The target is mitochondrial fission process protein 1 from Biomphalaria.

Target sequence: MDGFRIFPVRHIGHTWAINEALIEIILPEHINFCYVVTGIYVVSHAVWNGFRAPENGIIRIADTFLFDGFASVILPTLLTSSVYRLSRRAFQGIAPRTFSVYFSTGLTMLALFSLCDYIDEFVDSILDVTVRTAMAVTETVV

Starting nanobody, numbered sequentially rather than by an antibody scheme: DVQLQASGGGSVQAGGSLRLSCVASQNLSDYYYGGWYRQVPGSQRERVALIGRRLILYAGSVEGRFTISRDNAKNSIYLQMNNLKPEDSAVYYCRAFDYYSYWGQGTQVTVSS

The two are predicted to dock like this:
């Protein structure tokens, strides 16, 4: 039921991580555009979930920010930055720069899109057993 | 607004069994948790069982005797109560939680010695 989390809209939230895979290909003036697009996705997602909530919309907004902070920005960016840097380092002094850049970008994009659903499930699992359970237990006081 | 309809209460002898049902008016899978609570007049409502997407919690006094389950196709939450004791007598309420609690009406459970 969350339209922000289904294909293809979900991948707008990966724009920052995609920028890390394309860091040596993308023009410098377009880097800030990727950060802005990700910011718009995260804010829009949180606001949408807050307005959908029948009660406690602010708490729903906070939950959505937590999810997207880790699942759309932090973890995907760590993944793409790490894979890209390691791949580029592995080819240092062995292959031409052009080959190394395009191969490393391709490998990083493959890693992101292969693992993004697992990252989302991981973050949901952590939130479910921690923050969401704690709220369910404490909110029961009438 | 979700509406919850609880049923299945009644009277039973100690050691007997009852099964409580709670039917939701909306898609129950949209809620993080479903649960069963009970209240004895003059006391605070206590959690009996809570069922989420990834975990189930039971009160210590009912663990091993009660089983909570959820059937998303029927929008229902069930509480199977086995080996009932007189101290289990209370009004039982079902709950759906999505950062806010929605409660069903109570159903009386009475366990005779």
């Amino acid at each position: 039921m969350d339209g922000f989390r289904i294909f293809p809209v979900r991948h707008i939230g990966h724009t920052w991580a995609i920028n890390e895979a394309l860091i040596e290909i993308i023009l410098p003036e377009h880097i800030n555009f990727c950060y802005v697009v990700t910011g718009i996705y995260v804010v829009s997602h949180a606001v949408w979930n807050g307005f959908r909530a029948p009660e406690n919309g602010i708490i729903r907004i906070a939950d959505t920010f937590l999810f997207d902070g880790f699942a759309s920005v932090i973890l995907p960016t760590l993944l793409t930055s790490s894979v890209y840097r390691l791949s580029r380092r592995a080819f240092q002094g062995i292959a031409p720069r052009t080959f190394s850049v395009y191969f490393s970008t391709g490998l990083t994009m493959l890693a992101l899109f292969s693992l993004c659903d697992y990252i989302d499930e991981f973050v949901d699992s952590i939130l479910d057993v921690t923050v969401r359970t704690a709220m369910a237990v404490t909110e029961t006081v009438v | 607004d979700v509406q919850l309809q609880a049923s299945g209460g009644g009277s039973v002898q100690a050691g007997g069994s009852l099964r409580l049902s709670c039917v939701a008016s909306q898609n129950l899978s949209d809620y993080y948790y479903g649960g069963w609570y009970r209240q004895v007049p003059g006391s605070q409502r206590e959690r009996v069982a809570l069922i989420g997407r990834r975990l189930i919690l039971y009160a210590g006094s009912v663990e091993g005797r009660f089983t909570i389950s959820r059937d998303n196709a029927k929008n229902s939450i069930y509480l199977q109560m086995n080996n009932l004791k007189p101290e289990d007598s209370a009004v039982y309420y079902c709950r759906a939680f999505d950062y806010y609690s929605y409660w069903g009406q109570g159903t009386q459970v009475t366990v005779s010695s």

All structures and binding effects here are computed, not measured, so they may be mistaken.

## Trial 1: Y33F/L57I

Y33F in CDR1 and L57I in CDR2 together improved predicted binding, and the variant became the working design. Binder Y33 had hydrogen-bonded to the target's T133 and to the backbone at D128 and T133. Phenylalanine lost those bonds but still rested against target R132, T133 and A136, which suggests that the ring mattered more than the hydroxyl. Binder I57, like the leucine before it, only grazed target T133 and V137. Neither replacement was tested alone.

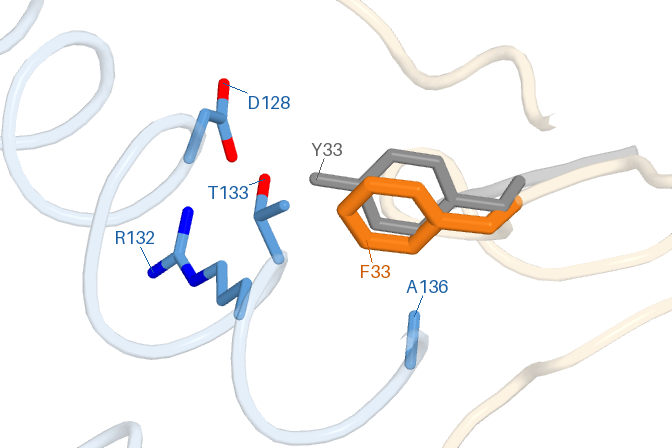
Y33F beside target D128, R132, T133 and A136, with the old side chain in gray, the new one in orange and target residues in blue. Each close-up shows one of several predicted models, with close polar atoms joined by dashes; the description keeps to bonds found in a majority of the models.

## Trial 2: L55P

With L55P in CDR2, predicted binding was essentially unchanged, so leucine stayed. It had lain against target V129 and T133, whereas proline touched D128 and V129. Binder R53 also gained a salt bridge to target E121. One modest nonpolar contact seems to have stood in for another.

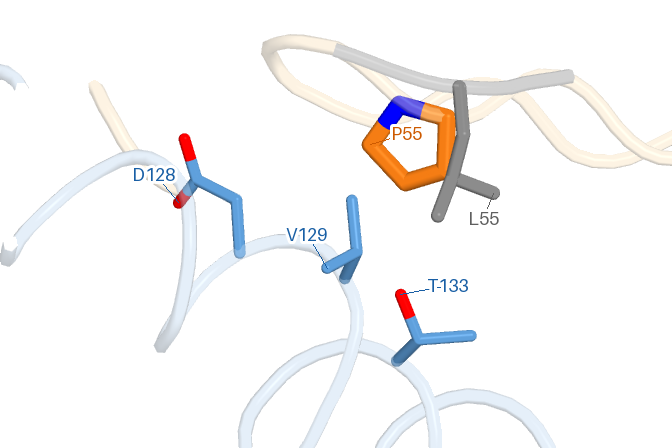
L55P with target D128, V129 and T133.

## Trial 3: G34V

G34V in CDR1 came out ahead in the prediction and joined the working design. Neither glycine nor valine made a lasting target contact, but things shifted around them. Binder Y32 settled against target R132, D98 formed a salt bridge with target R60, and Y99 reached target V131, while binder Y31 let go of target R5 and R132. Valine restricts the backbone much more than glycine, so it may have helped indirectly by steadying the loops.

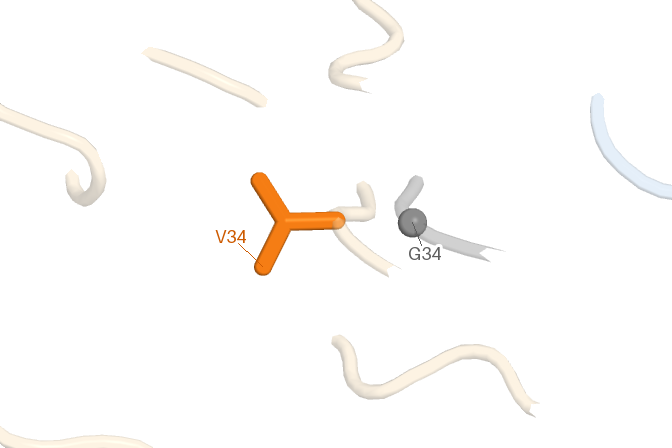
G34V, with no target residue near enough to draw.

## Trial 4: R54Y/F97K

Pairing R54Y in CDR2 with F97K in CDR3 ranked far lower, and the pair was dropped. Binder R54 had formed salt bridges with target E121 and D128 and a hydrogen bond to S125. Tyrosine merely leaned on S125, D128 and V129. Binder F97 had covered target M135, A136 and E139, while lysine found no stable partner. The salt bridge from binder D98 to target R60 went too. A charged side chain probably suits the nonpolar M135 and A136 poorly, though either replacement could have contributed.

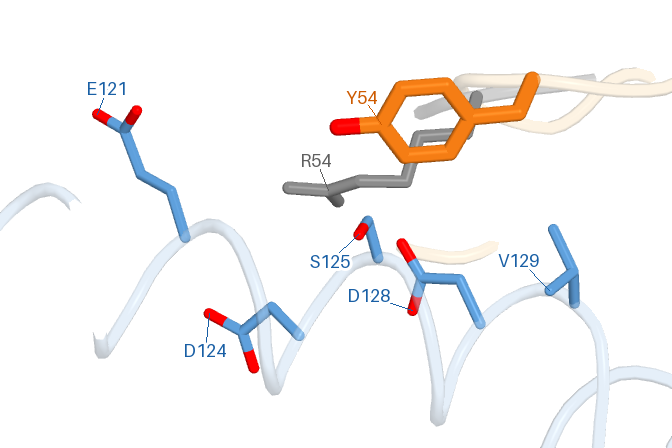
R54Y with target E121, D124, S125, D128 and V129.

## Trial 5: Y99G

On its own, Y99G in CDR3 reduced predicted binding and was not kept. The tyrosine had bridged two helical stretches of the target, touching I59 and D63 on one and V131, R132 and M135 on the other, with a hydrogen bond to D63. Glycine only brushed I59 and R60, and neighboring binder Y100 lost its hold on target N56 and R60. The large side chain apparently both filled this site and supported the loop.

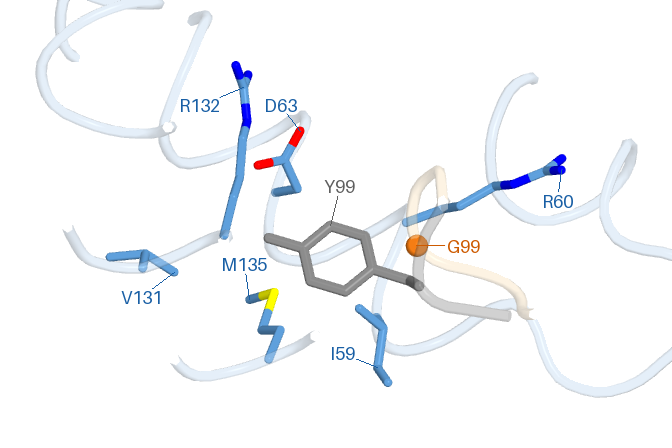
Y99G among target I59, R60, D63, V131, R132 and M135.

## Trial 6: R54K/Y100D

R54K in CDR2 and Y100D in CDR3 were together predicted to boost binding, and both entered the working design. Binder K54 gave up arginine's salt bridges and hydrogen bond, retaining only a contact with target S125.

Binder Y100 had spread over target A53, P54, E55, I59 and R60, with a hydrogen bond to the N56 backbone. Aspartate covered less surface, but it formed a salt bridge with R60 and hydrogen bonds to N56 and the backbone of E55 and N56. Binder Y99 added contacts with target N56 and R60. This polar network plausibly outweighed the nearby negative charge of target E55, although the pairing leaves the credit uncertain.

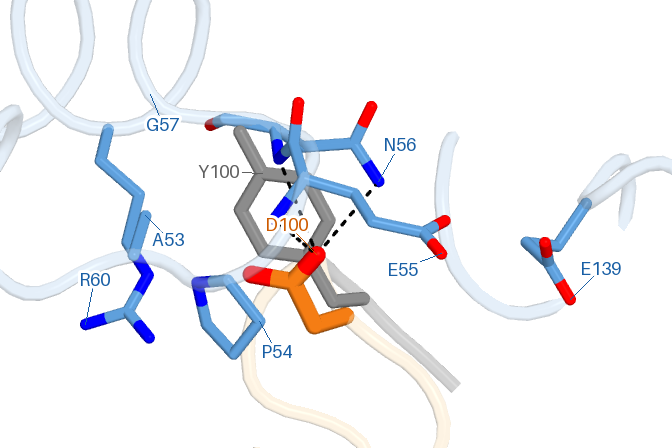
Y100D with target A53, P54, E55, N56, G57, R60 and E139.

## Trial 7: L55F/Y99Q

Predicted binding was much weaker with L55F in CDR2 and Y99Q in CDR3, so neither was retained. Binder F55 kept leucine's contact with target V129 and added D128. Binder Q99 still met target N56, I59 and R60, but lost D63, V131, R132 and M135. That loss resembles the one with Y99G, making glutamine the likelier cause, though a cost from F55 cannot be excluded.

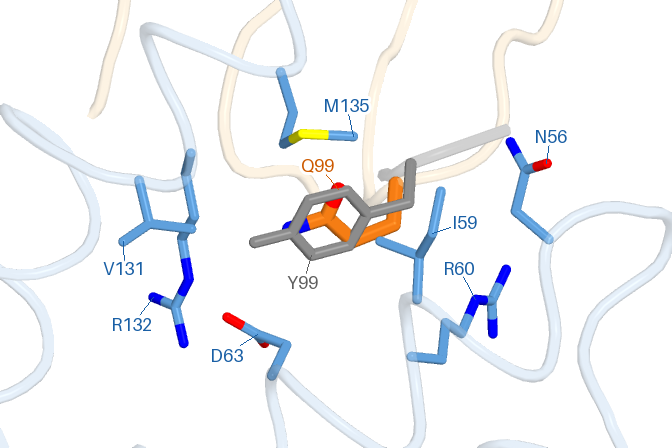
Y99Q with target N56, I59, R60, D63, V131, R132 and M135.

## Trial 8: R53W/F97S

The combination of R53W in CDR2 and F97S in CDR3 fell far behind in the prediction and was discarded. The variant could not be placed reliably on the target, so its contacts are unknown. The replacements removed binder R53's salt bridge to target D128 and the F97 ring that had covered target M135 and A136. Either loss might have mattered.

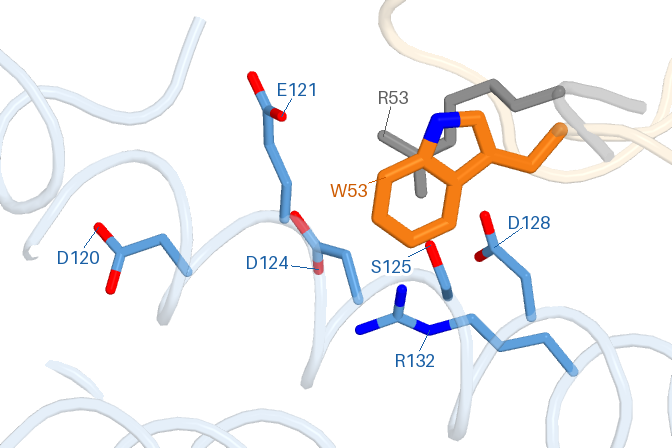
R53W, overlaid on the earlier design's pose, with target D120, E121, D124, S125, D128 and R132.

## Trial 9: F33E

F33E in CDR1 ranked lower, and phenylalanine remained. Glutamate hydrogen-bonded to target T133 and still touched A136, but lost the ring's contact with R132 and made no salt bridge to it. Small contact gains in the binder's CDR2 did not compensate. This site seems to value a broad, flat surface over an extra polar bond.

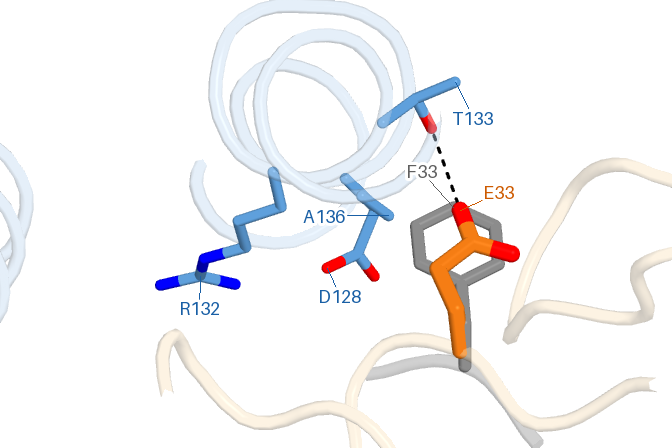
F33E with target D128, R132, T133 and A136.

## Trial 10: D98Q/Y99T

Two adjacent CDR3 replacements, D98Q/Y99T, were predicted to diminish binding and were left out. Binder Q98 kept the backbone hydrogen bond to target R60 but, being neutral, lost the salt bridge. Binder T99 stayed near target N56, I59 and D63 and hydrogen-bonded to R60, yet no longer reached V131, R132 or M135. Both the missing charge and the shorter reach are plausible costs.

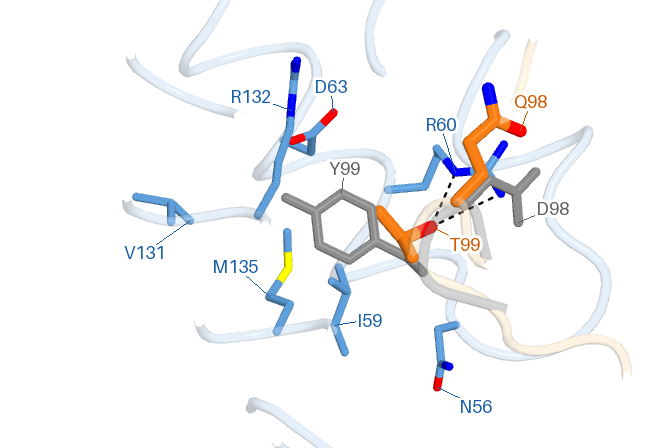
D98Q and Y99T with target N56, I59, R60, D63, V131, R132 and M135.

## Trial 11: F33V/F97E

With F33V in CDR1 and F97E in CDR3, predicted binding dropped sharply, and the working design stood. No trustworthy bound arrangement emerged. The two binder phenylalanines had shared target A136, with F33 also covering R132 and T133 and F97 covering M135. Swapping them for a small side chain and an acidic one probably left that helix poorly matched.

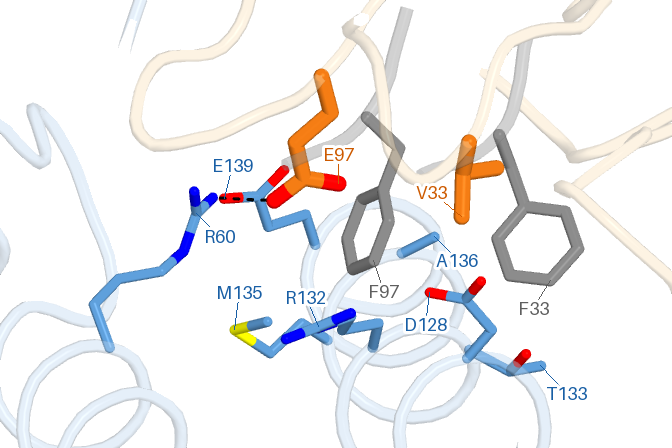
F33V and F97E with target R60, D128, R132, T133, M135, A136 and E139.

## Trial 12: Y32I

Y32I in CDR1 came out behind in the prediction and was not adopted. Isoleucine touched target R132 just as tyrosine had, so the direct contact does not explain the result. Elsewhere, binder Y99 lost target V131, and framework R47 lost its hydrogen bond to the target's V137 backbone. The ring may have helped position its neighbors.

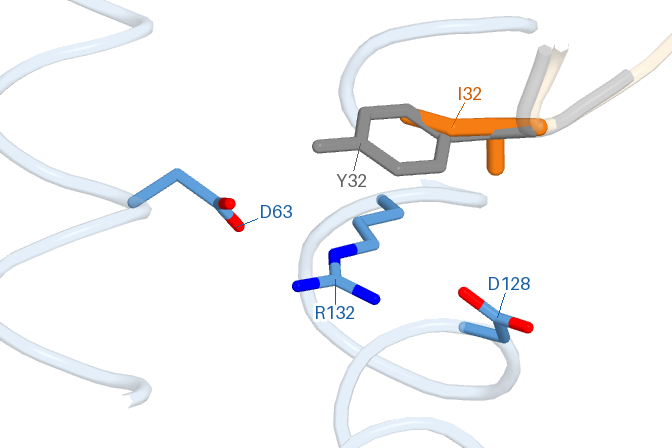
Y32I with target D63, D128 and R132.

## Trial 13: S101R/Y102E

S101R/Y102E in CDR3 greatly reduced predicted binding and was set aside. Binder S101 had hydrogen-bonded to target E139. Arginine made salt bridges with both E55 and E139, plus a hydrogen bond to the T140 backbone. However, binder E102 lost tyrosine's contact with target P54, and binder Y99 slipped off target V131 and R132. New salt bridges were not enough, perhaps because the loop's packing was disturbed.

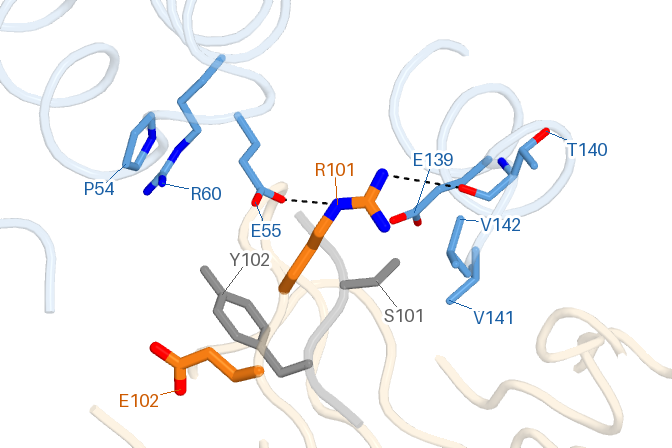
S101R and Y102E with target P54, E55, R60, E139, T140, V141 and V142.

## Trial 14: R95N

R95N in CDR3 left predicted binding about where it was, and arginine was retained. Binder R95 had a salt bridge to target E139 and a hydrogen bond to the A136 backbone, while asparagine made no persistent contact. Those bonds apparently added little overall, possibly because water competes well for such groups.

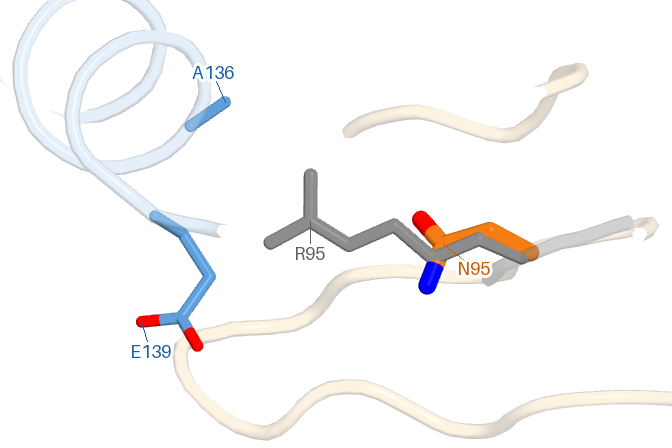
R95N with target A136 and E139.

## Trial 15: F33T/D100E

F33T in CDR1 combined with D100E in CDR3 ranked much lower and was not carried forward. The modelled placement was too uncertain to read contacts from. Threonine removed the ring that had faced target R132, T133 and A136. Glutamate kept the charge at binder position 100, but its extra length may have fitted poorly among target E55, N56 and R60. The two effects cannot be separated.

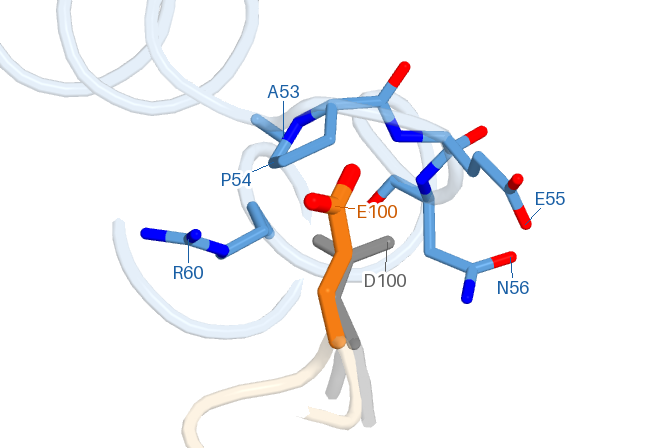
D100E, overlaid on the earlier design's pose, with target A53, P54, E55, N56 and R60.

## Trial 16: I57N

Predicted binding hardly moved with I57N in CDR2, so the working design kept isoleucine. It had only skimmed target T133 and V137, and asparagine skimmed V137 alone. A few contacts came and went elsewhere. Such tolerance of a polar replacement fits a position at the rim of the interface.

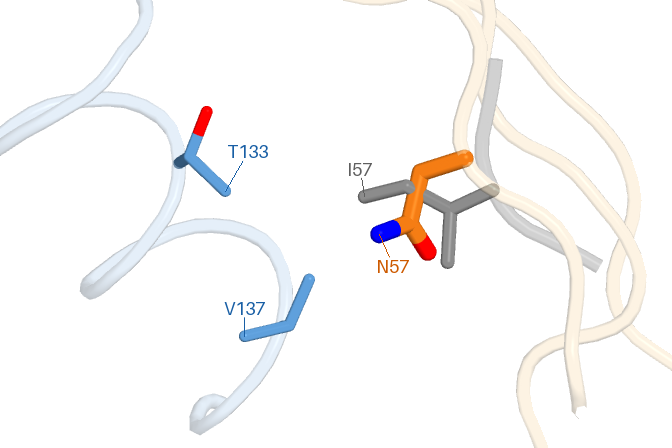
I57N with target T133 and V137.

## Trial 17: D30A/S101E

D30A in CDR1 together with S101E in CDR3 gave far weaker predicted binding, and both were dropped. Binder A30 lost only a faint contact with target M1. At binder position 101, serine's hydrogen bond to target E139 gave way to two negative charges side by side. Repulsion is the likelier explanation, although S101E was not tried alone.

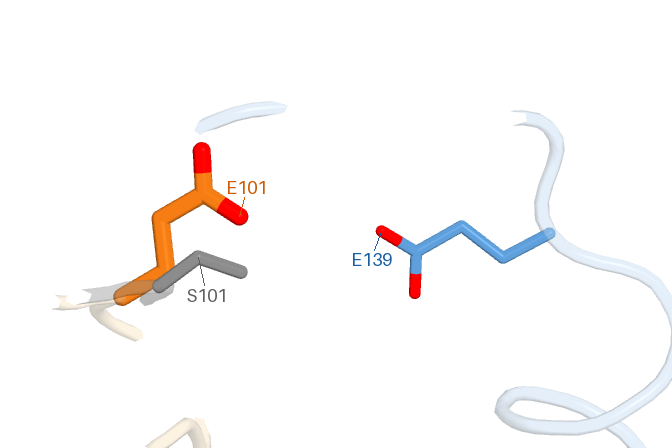
S101E with target E139, the old binder overlaid on the new pose.

## Trial 18: I57V/F97I

I57V in CDR2 with F97I in CDR3 lowered predicted binding, and the pair was not kept. Binder V57 rested on target V137, but I97 lost M135 and scarcely reached A136. Binder R47, R95 and Y99 each shed a contact too. Since position 57 had tolerated asparagine, the missing ring is the stronger suspect, suggesting that a greasy side chain alone is not enough at 97.

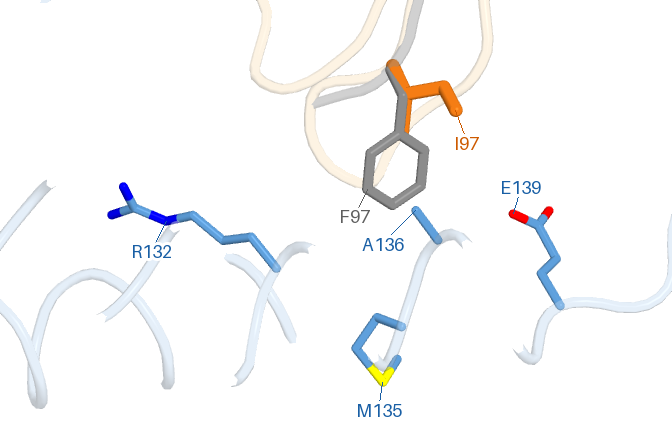
F97I with target R132, M135, A136 and E139.

## What this target wants

The best design overall was the working design from trial 6, carrying Y33F/G34V/R54K/L57I/Y100D. It ranked far higher than the starting nanobody, and its interface was predicted with confidence.

Final sequence: DVQLQASGGGSVQAGGSLRLSCVASQNLSDYYFVGWYRQVPGSQRERVALIGRKLIIYAGSVEGRFTISRDNAKNSIYLQMNNLKPEDSAVYYCRAFDYDSYWGQGTQVTVSS

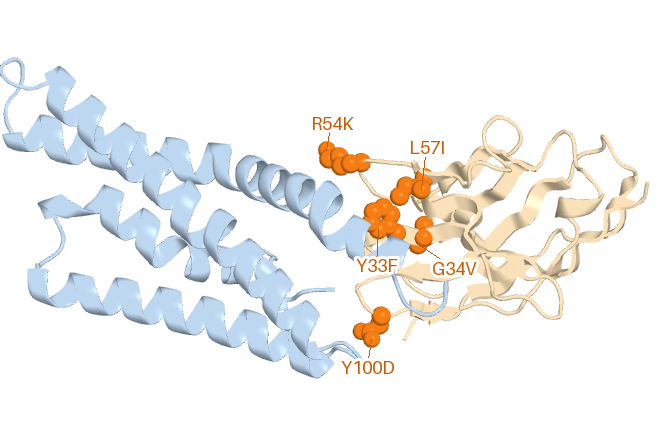
The final complex, with the target in pale blue, the binder in pale orange and side chains that differ from the start as orange spheres.

The predictions favor aromatic side chains along the target helix from V131 to A136. Binder F33 covers R132, T133 and A136, Y32 adjoins R132, and Y99 spans from this helix to I59 and D63. Single replacements support each of these. F97, over M135 and A136, also looks important, though it was only changed in pairs.

Around target R60 and the E55–N56 loop, they favor short acidic residues at binder 98 and 100, with a small hydrogen-bonding serine at 101 facing target E139. That evidence also comes from paired replacements. Valine at binder 34 was preferred to glycine without touching the target.

Binder positions 55, 57 and 95 look more forgiving, and the salt bridges from 54 could be given up alongside Y100D. The predictions argue against trading the central rings for small, aliphatic or charged side chains, against placing an acid beside target E139, and against adding salt bridges at the expense of packing.